# A minibinder against a putative restriction endonuclease domain

An exposed β-strand edge beside a hydrophobic patch poses two chemical problems at once. The backbone needs hydrogen-bond partners in the right register, while the neighboring side chains need a nonpolar cover of matching shape. The target presenting this site is a putative restriction endonuclease domain-containing protein from Actinomycetes, and the binder is a 73-residue miniprotein. All structures here are models, and every effect on binding is predicted from them rather than measured.

Target sequence: MGAPYAVHHGEYIELQPDVLVGRFEDFTDKDLPKPPVLVVEVLSPSTALNDLNTKKAAYERLGVQSYWVIDPQQVTLTVFELRDGAYVQAAAVSGSEGYEAKLPFPVRIVPLDLLGRFS

Starting binder: MKKTPYMIVAHYRVPPGVSVEEYERRNRLIVETALGLVEALLAAGGEGLEPLAQLLDPDGIVRRFFRLEVEED

This is the structural model for those sequences.
Amino acid sequence: MGAPYAVHHGEYIELQPDVLVGRFEDFTDKDLPKPPVLVVEVLSPSTALNDLNTKKAAYERLGVQSYWVIDPQQVTLTVFELRDGAYVQAAAVSGSEGYEAKLPFPVRIVPLDLLGRFS
Amino acid sequence: MKKTPYMIVAHYRVPPGVSVEEYERRNRLIVETALGLVEALLAAGGEGLEPLAQLLDPDGIVRRFFRLEVEED
């Protein structure tokens, strides 16, 4: 991926998600000109609620089909999915509860399993 | 039965004057959570956590690119 390292409209804005997933064919040598299928934000202790709401609105406007928020301190995964141009909360799981995602592709996610086991 | 290729990108911005190693050490929980997610996603395609590419640009952004193919039917 080239110099713009984020969703198409994010190359000059600090909207770069911690993780994104897109179809391989949609990437060019330089960027990703189409919305990714999934973007994920991992919360830090300093993350402000206003910043999260701003990013959520931006991803919604850009047409990102699924948006996940992971809170490693609370050990939660919250899933938003785009429905008629707006995000709705499709799931919220915590700890050892599993989420059976359909986007970006069929995959089971357990929040506790995400918290690095190489201490 | 088709296999669909995907790209996963993980990235973070390292502040000026801080090494990548130091940033990762100070922000271990966030970095490890993001990579844990990448690992879980890659497992859907039977792939390990070996990046296709890793870039550090002059602005301090570290990006890791992972490719996988997933059977979708």

The binder's first strand pairs with the target strand running from D18 to F24. Its helix lies across target V19, V40, V42 and W68, and its third strand reaches target F24 and F105. Each round applies swaps to the reference, meaning the best design so far. Swaps always name binder residues.

## The pairing strand

Round 1. In simulations of the complex, Y6S+H11S is predicted to bind far less favorably than the reference, the starting design. Binder Y6 lies against target V21, R23 and F105; serine gives up that coverage and makes a backbone hydrogen bond to target F24. Binder H11 hydrogen-bonds to the backbone of target Q16, P17 and D18, whereas S11 only grazes D18. Losing contacts toward both ends of the strand probably loosens the pairing.

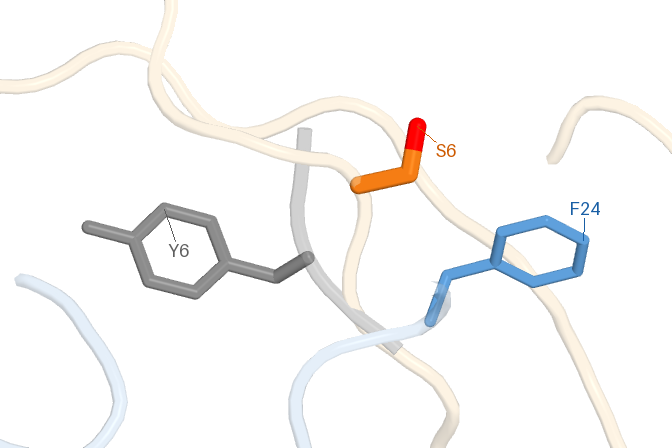
Y6S near target F24, with the old binder laid onto the new pose, the old side chain in gray, the new one in orange and target residues in blue. Only one of the repeated predictions is pictured each time, with dashes for its possible hydrogen bonds; the discussion ignores those that don't recur across predictions.

Round 2. A10M+H11T makes for a better predicted binder and becomes the reference. M10, like the alanine before it, only brushes target D18 and V19. T11 drops histidine's contacts with target Q16 and P17 but, unlike serine, keeps the backbone bond to D18. Threonine's β-branched side chain favors strands and may steady this end, although the contacts show no gain and neither swap is isolated.

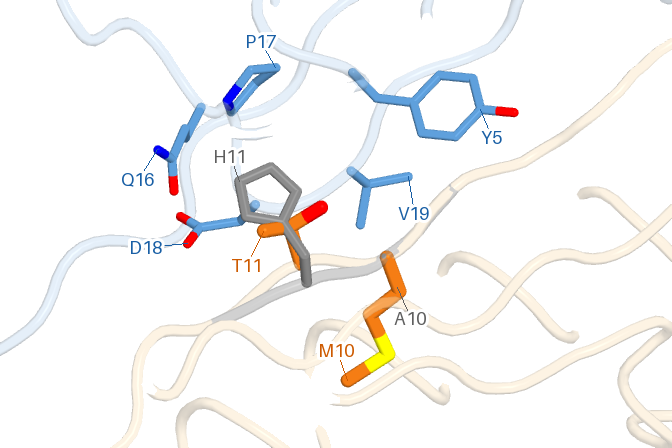
H11T and A10M beside target Q16, P17, D18 and V19.

## The helix and neighboring strands

Round 3. Here is what I30L+A34S does in the model: it keeps predicted affinity about the same, so the reference stays. Binder I30 touches target V42 and S44, while leucine retains only V42. S34 remains at the margin of target V19 and V42 and now skims D18 too.

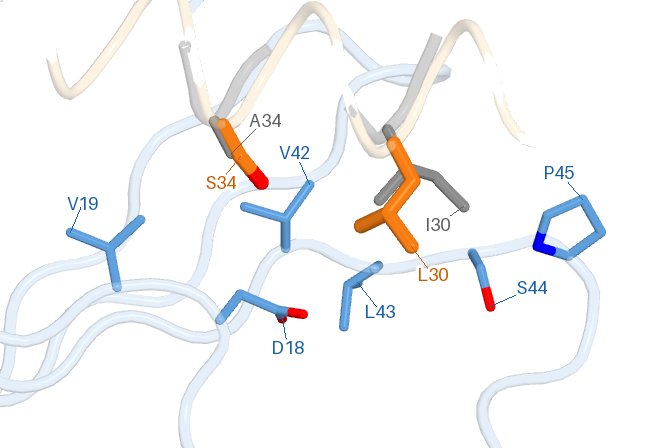
I30L and A34S near target D18, V19, V42 and S44.

Round 4. The T4Y+Y6F+L37F variant is predicted to engage the target less strongly than the reference. Y4 is as loosely associated with target R23 as threonine is, and F6 preserves the tyrosine's partners. F37 keeps leucine's contacts with target V19, V40 and W68 and adds L38, I70 and I109. Elsewhere, binder L41 trades target P104 for V107, and binder R28 loses target F118. The ring may be displacing the helix, but the other swaps could share the cost.

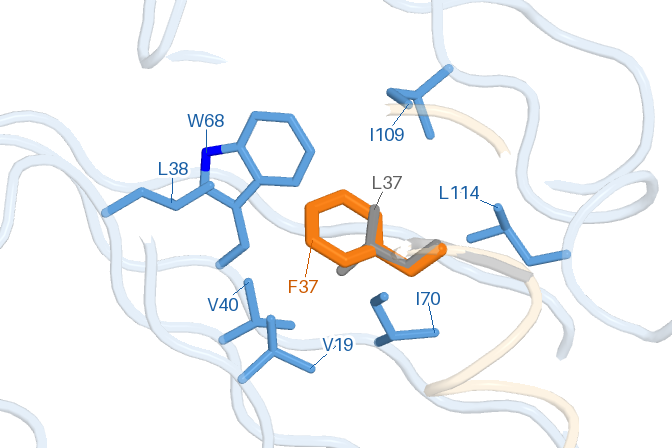
L37F among target V19, L38, V40, W68, I70 and I109.

Round 5. Grafting E32A+I61Y onto the reference leaves its modelled grip essentially unchanged, and neither swap is kept. A32 largely gives up glutamate's contact with target F118, while Y61 settles against target Q16, which isoleucine hardly reaches. Binder V38 also loses target V19. These changes may be small or may cancel.

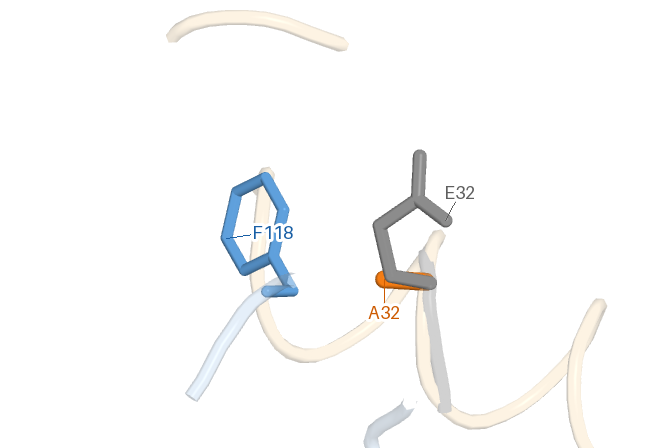
E32A beside target F118.

Round 6. M7I+I8W is expected to lower affinity sharply. I7 retains methionine's backbone bond to target G22 and its contacts with F24 and F27, adding Y5. W8 extends from isoleucine's partner, target V21, onto V19, while binder L37 and V38 both lose V19. The bulky indole plausibly wedges the helix away from that residue.

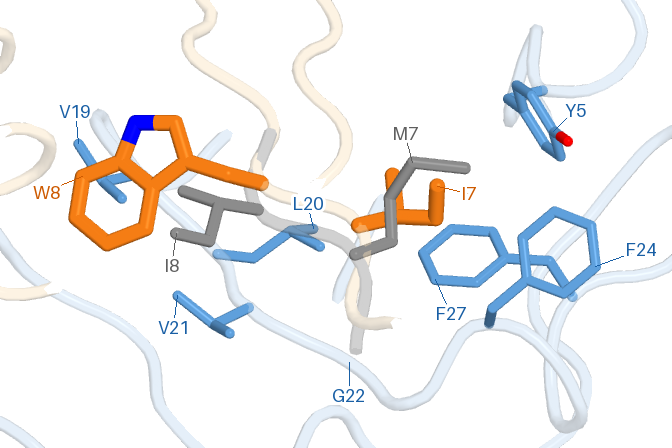
M7I and I8W along target V19, V21, G22, F24 and F27.

Round 7. In the simulated complex, R28V+L29T is predicted to bind less favorably than the reference. Binder R28 and L29 both rest against target F118. V28 scarcely reaches it, and T29 holds only target P72, which binder T33 now loses. Both replacements are shorter and β-branched, so reduced reach and poorer helix propensity are reasonable explanations.

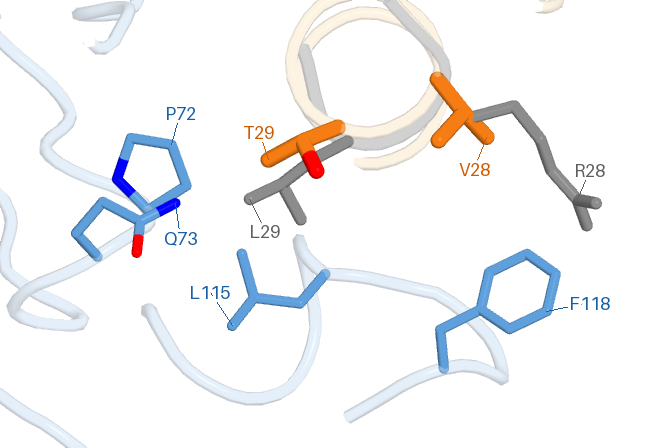
L29T and R28V near target P72 and F118.

Round 8. Against this target, T4I+I30H+D73Q makes for a better predicted binder and becomes the reference. H30 keeps isoleucine's contacts with target V42 and S44 and adds hydrogen bonds to target D18 and the V42 backbone. That suits a spot where polar groups border a hydrophobic surface. I4 sits more closely against target R23 than threonine does, and Q73 reaches target P106, where aspartate has no lasting contact. Binder L37 also gains target I70, and binder L55 gains target A3. Credit belongs to the three swaps jointly.

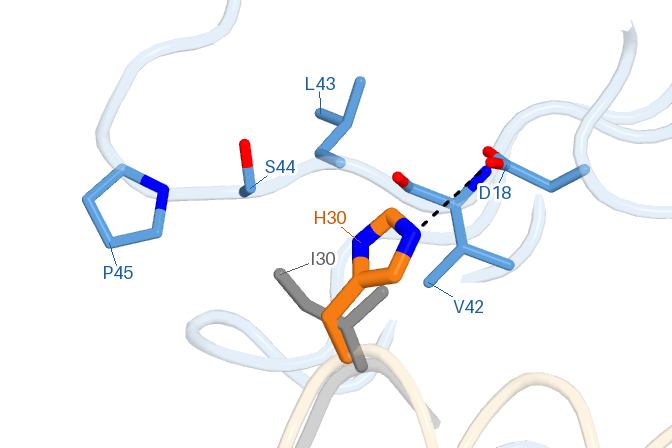
I30H beside target D18, V42 and S44.

## The helix face and the outer sheet

Round 9. The predicted effect of P5S+E39R+L41K is to lower affinity. S5 preserves proline's backbone bond and contact with target F24, and position 39 stays clear of the target. K41 abandons leucine's partners, target P104 and F105, for I109, L114 and a salt bridge with D113. Binder A44 meanwhile loses target F105 and V107. The new ion pair apparently does not repay the lost nonpolar cover.

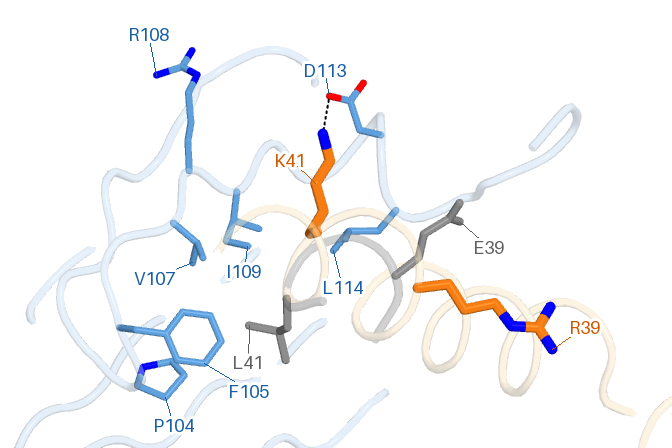
L41K and E39R, with target P104, F105, I109, D113 and L114.

Round 10. The A34S+L37V variant is modelled to engage the target about as strongly as the reference and is not adopted. S34 again makes only glancing contacts. V37 keeps target V40 and picks up L114, but releases V19, W68 and I70. Since A34S also appears in a neutral pair in round 3, this pocket seems to tolerate a smaller aliphatic side chain.

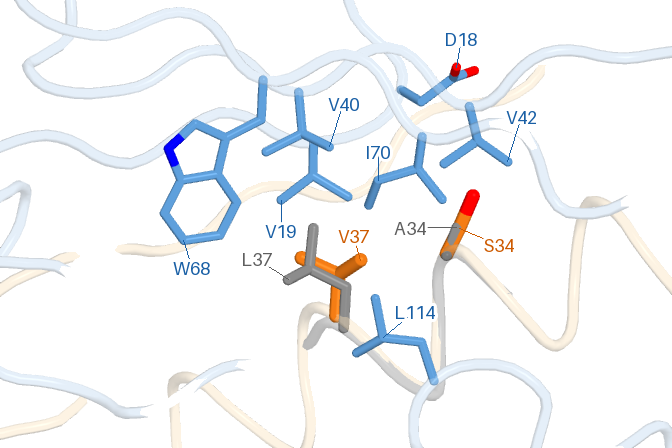
L37V and A34S near target V19, V40, W68, I70 and L114.

Round 11. Grafting I4Y+F65I+V70L onto the reference loosens its predicted grip. Y4 loses isoleucine's contact with target R23. Binder F65 spans target P4 and Y5, but I65 reaches only Y5. L70 keeps valine's contact with target F105. Weaker coverage at positions 4 and 65 could explain the decline.

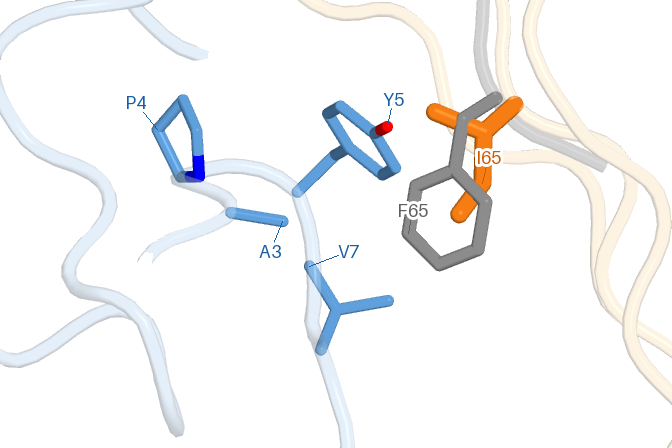
F65I beside target P4 and Y5.

Round 12. G36Y+L41Y is expected to lower affinity by a wide margin. Where glycine only skims target L114, Y36 presses against L114, L115 and G116. Y41 retains target P104 and F105, adds L38, W68, L103 and V107, and hydrogen-bonds to the L103 backbone. However, binder I4, Y6 and L37 lose target R23, F105 and V19, respectively. Accommodating both rings probably disturbs the fit across the interface.

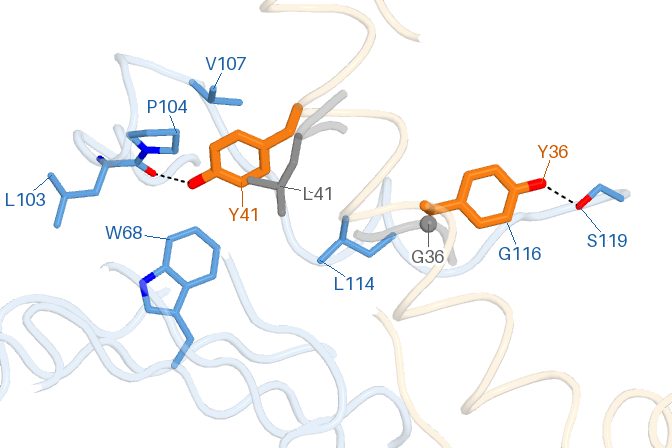
L41Y and G36Y among target W68, L103, P104, V107, L114 and G116.

Round 13. In simulations, R13L+L55A+R63M is predicted to bind about as favorably as the reference, which stays. Position 13 remains on the fringe of target Q16. A55 loses leucine's contact with target A3, and M63 has only a faint version of arginine's contact with target Y5. These peripheral contacts appear dispensable.

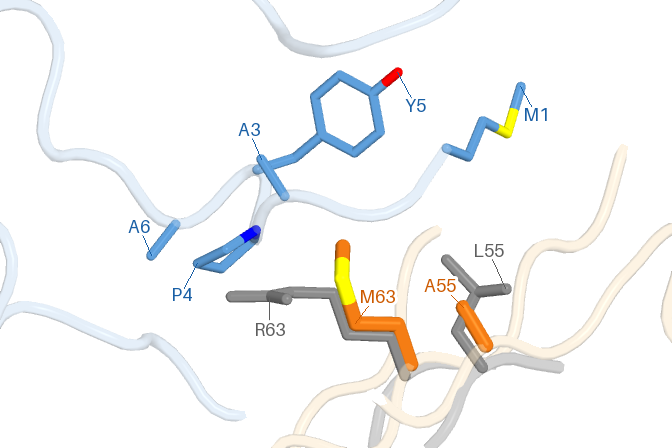
R63M and L55A near target A3 and Y5.

Round 14. L37H+A40L+R63E makes for a worse predicted binder. H37 keeps target V40, W68 and I70 but exchanges V19 for L114, placing a polar ring in nonpolar surroundings. L40 leans on target V107, I109 and L114, which alanine merely approaches, and E63 loosens the contact with target Y5. Binder H30 loses its bond to the target V42 backbone. Burying histidine or crowding the helix could each be responsible.

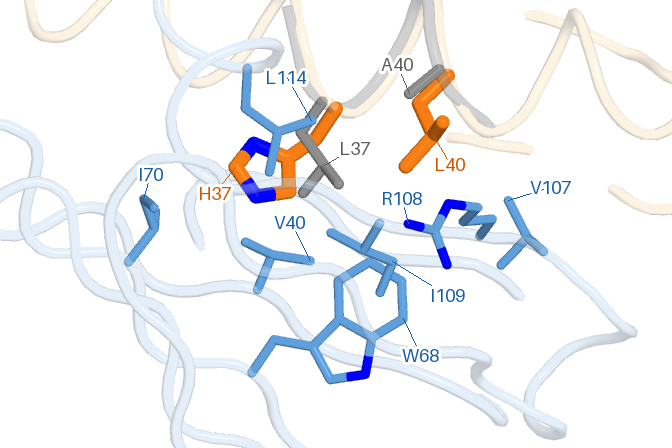
L37H and A40L among target V40, W68, I70, V107, I109 and L114.

## The strand's flank and the target's two ends

Round 15. As for M7Y+R28E, it keeps computed affinity roughly unchanged and is not carried forward. Y7 preserves methionine's backbone bond to target G22 and its contacts with F24 and F27. E28 stays against target F118, as valine did not, and adds a salt bridge with target R117. That ion pair may be too exposed to help, or may be offset as binder I4 and L55 lose target R23 and A3.

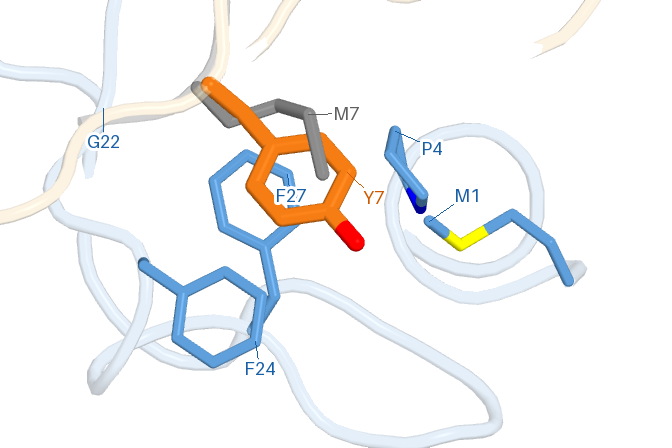
M7Y beside target G22, F24 and F27.

Round 16. The G36T+F65G variant is modelled to engage the target less strongly than the reference. T36 makes firmer contact with target L114 than glycine does, but G65 forfeits the ring's contacts with target P4 and Y5. Binder T33 and L41 also lose target L115 and P104, respectively. Glycine may weaken the third strand, while threonine may nudge the helix outward.

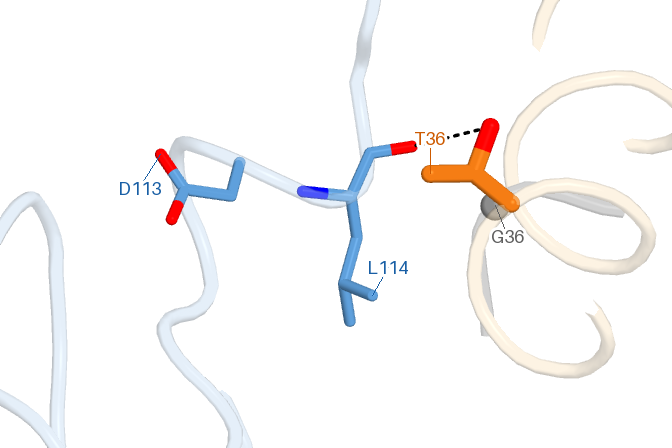
G36T beside target D113 and L114.

Round 17. Adding R13E+E32D leaves the predicted grip about the same, and the reference stands. Reversing the charge at position 13 preserves only a slight touch on target Q16. D32 keeps glutamate's contact with target F118 and adds R117, with no evident benefit.

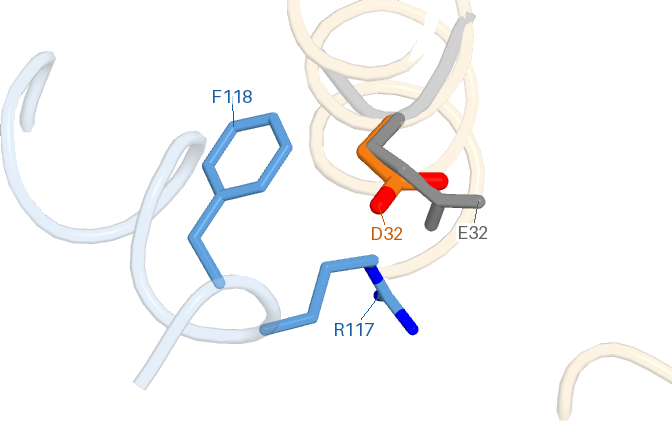
E32D beside target R117 and F118.

Round 18. R13Q+R63S is expected to leave affinity intact, and neither swap is kept. Q13 is as marginal to target Q16 as arginine is, and S63 loses target Y5 altogether. Together with round 13, this suggests that neither arginine holds much of the interface.

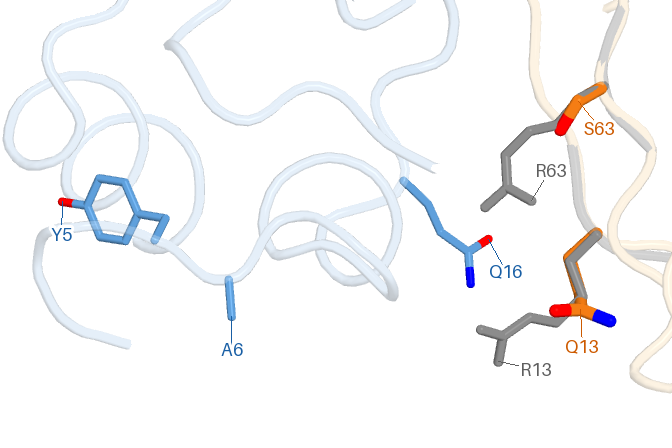
R63S and R13Q near target Y5 and Q16.

Round 19. In the simulated complex, M7I+H30R is predicted to bind about as favorably as the reference and does not replace it. I7 keeps methionine's partners, target G22, F24 and F27. R30 turns histidine's hydrogen bond with target D18 into a salt bridge and retains the bond to the V42 backbone, though it loses S44. Either side chain seems able to serve these acceptors. The tolerance of M7I here also points to I8W as the likelier problem in round 6.

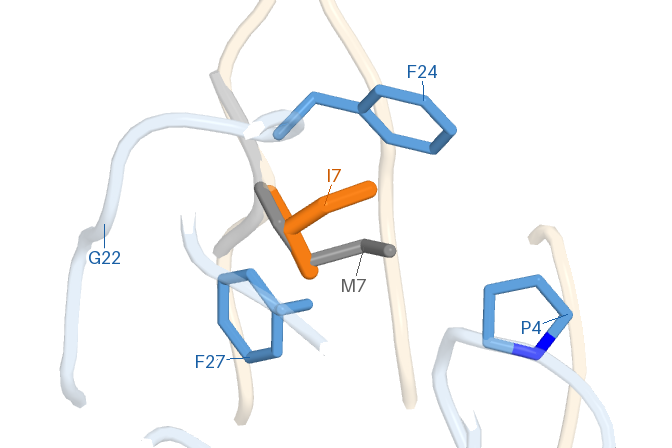
M7I beside target G22, F24 and F27.

## What this target wants

The best design overall comes from round 8 and carries T4I+A10M+H11T+I30H+D73Q. It is predicted to bind better than the start, with a confidently modelled interface.

Final binder: MKKIPYMIVMTYRVPPGVSVEEYERRNRLHVETALGLVEALLAAGGEGLEPLAQLLDPDGIVRRFFRLEVEEQ

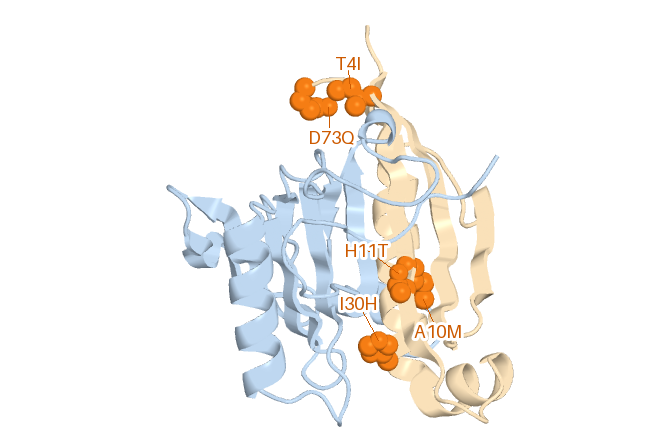
The whole final complex, with the target in pale blue, the binder in pale orange and side chains that differ from the start as orange spheres.

The predictions favor continuous strand pairing, with binder positions 5, 7, 9 and 11 bonded to the backbone of target F24, G22, L20 and D18. Along that strand, they support isoleucine at 4, an aromatic at 6, a compact hydrophobe at 8 and threonine at 11. Position 7 accepts methionine, isoleucine or tyrosine.

On the helix, the models favor a hydrogen-bond donor at binder position 30, histidine or arginine, facing target D18 and the V42 backbone. They prefer leucine or valine at 37, leucine at 41 against target P104 and F105, and enough reach at 28 and 29 to meet target F118 and P72. On the third strand, they favor keeping binder F65 over target P4 and Y5. Binder positions 13, 32, 55 and 63 appear forgiving.

The predictions argue against rings at binder positions 8, 36, 37 and 41, lysine at 41, enlarging 36 or 40, and shrinking 6 or 65. Each caution is an inference from swaps made in combination. Across these models, added contacts and salt bridges do not ensure a gain, and preserving the joint fit of strand and helix appears to matter more.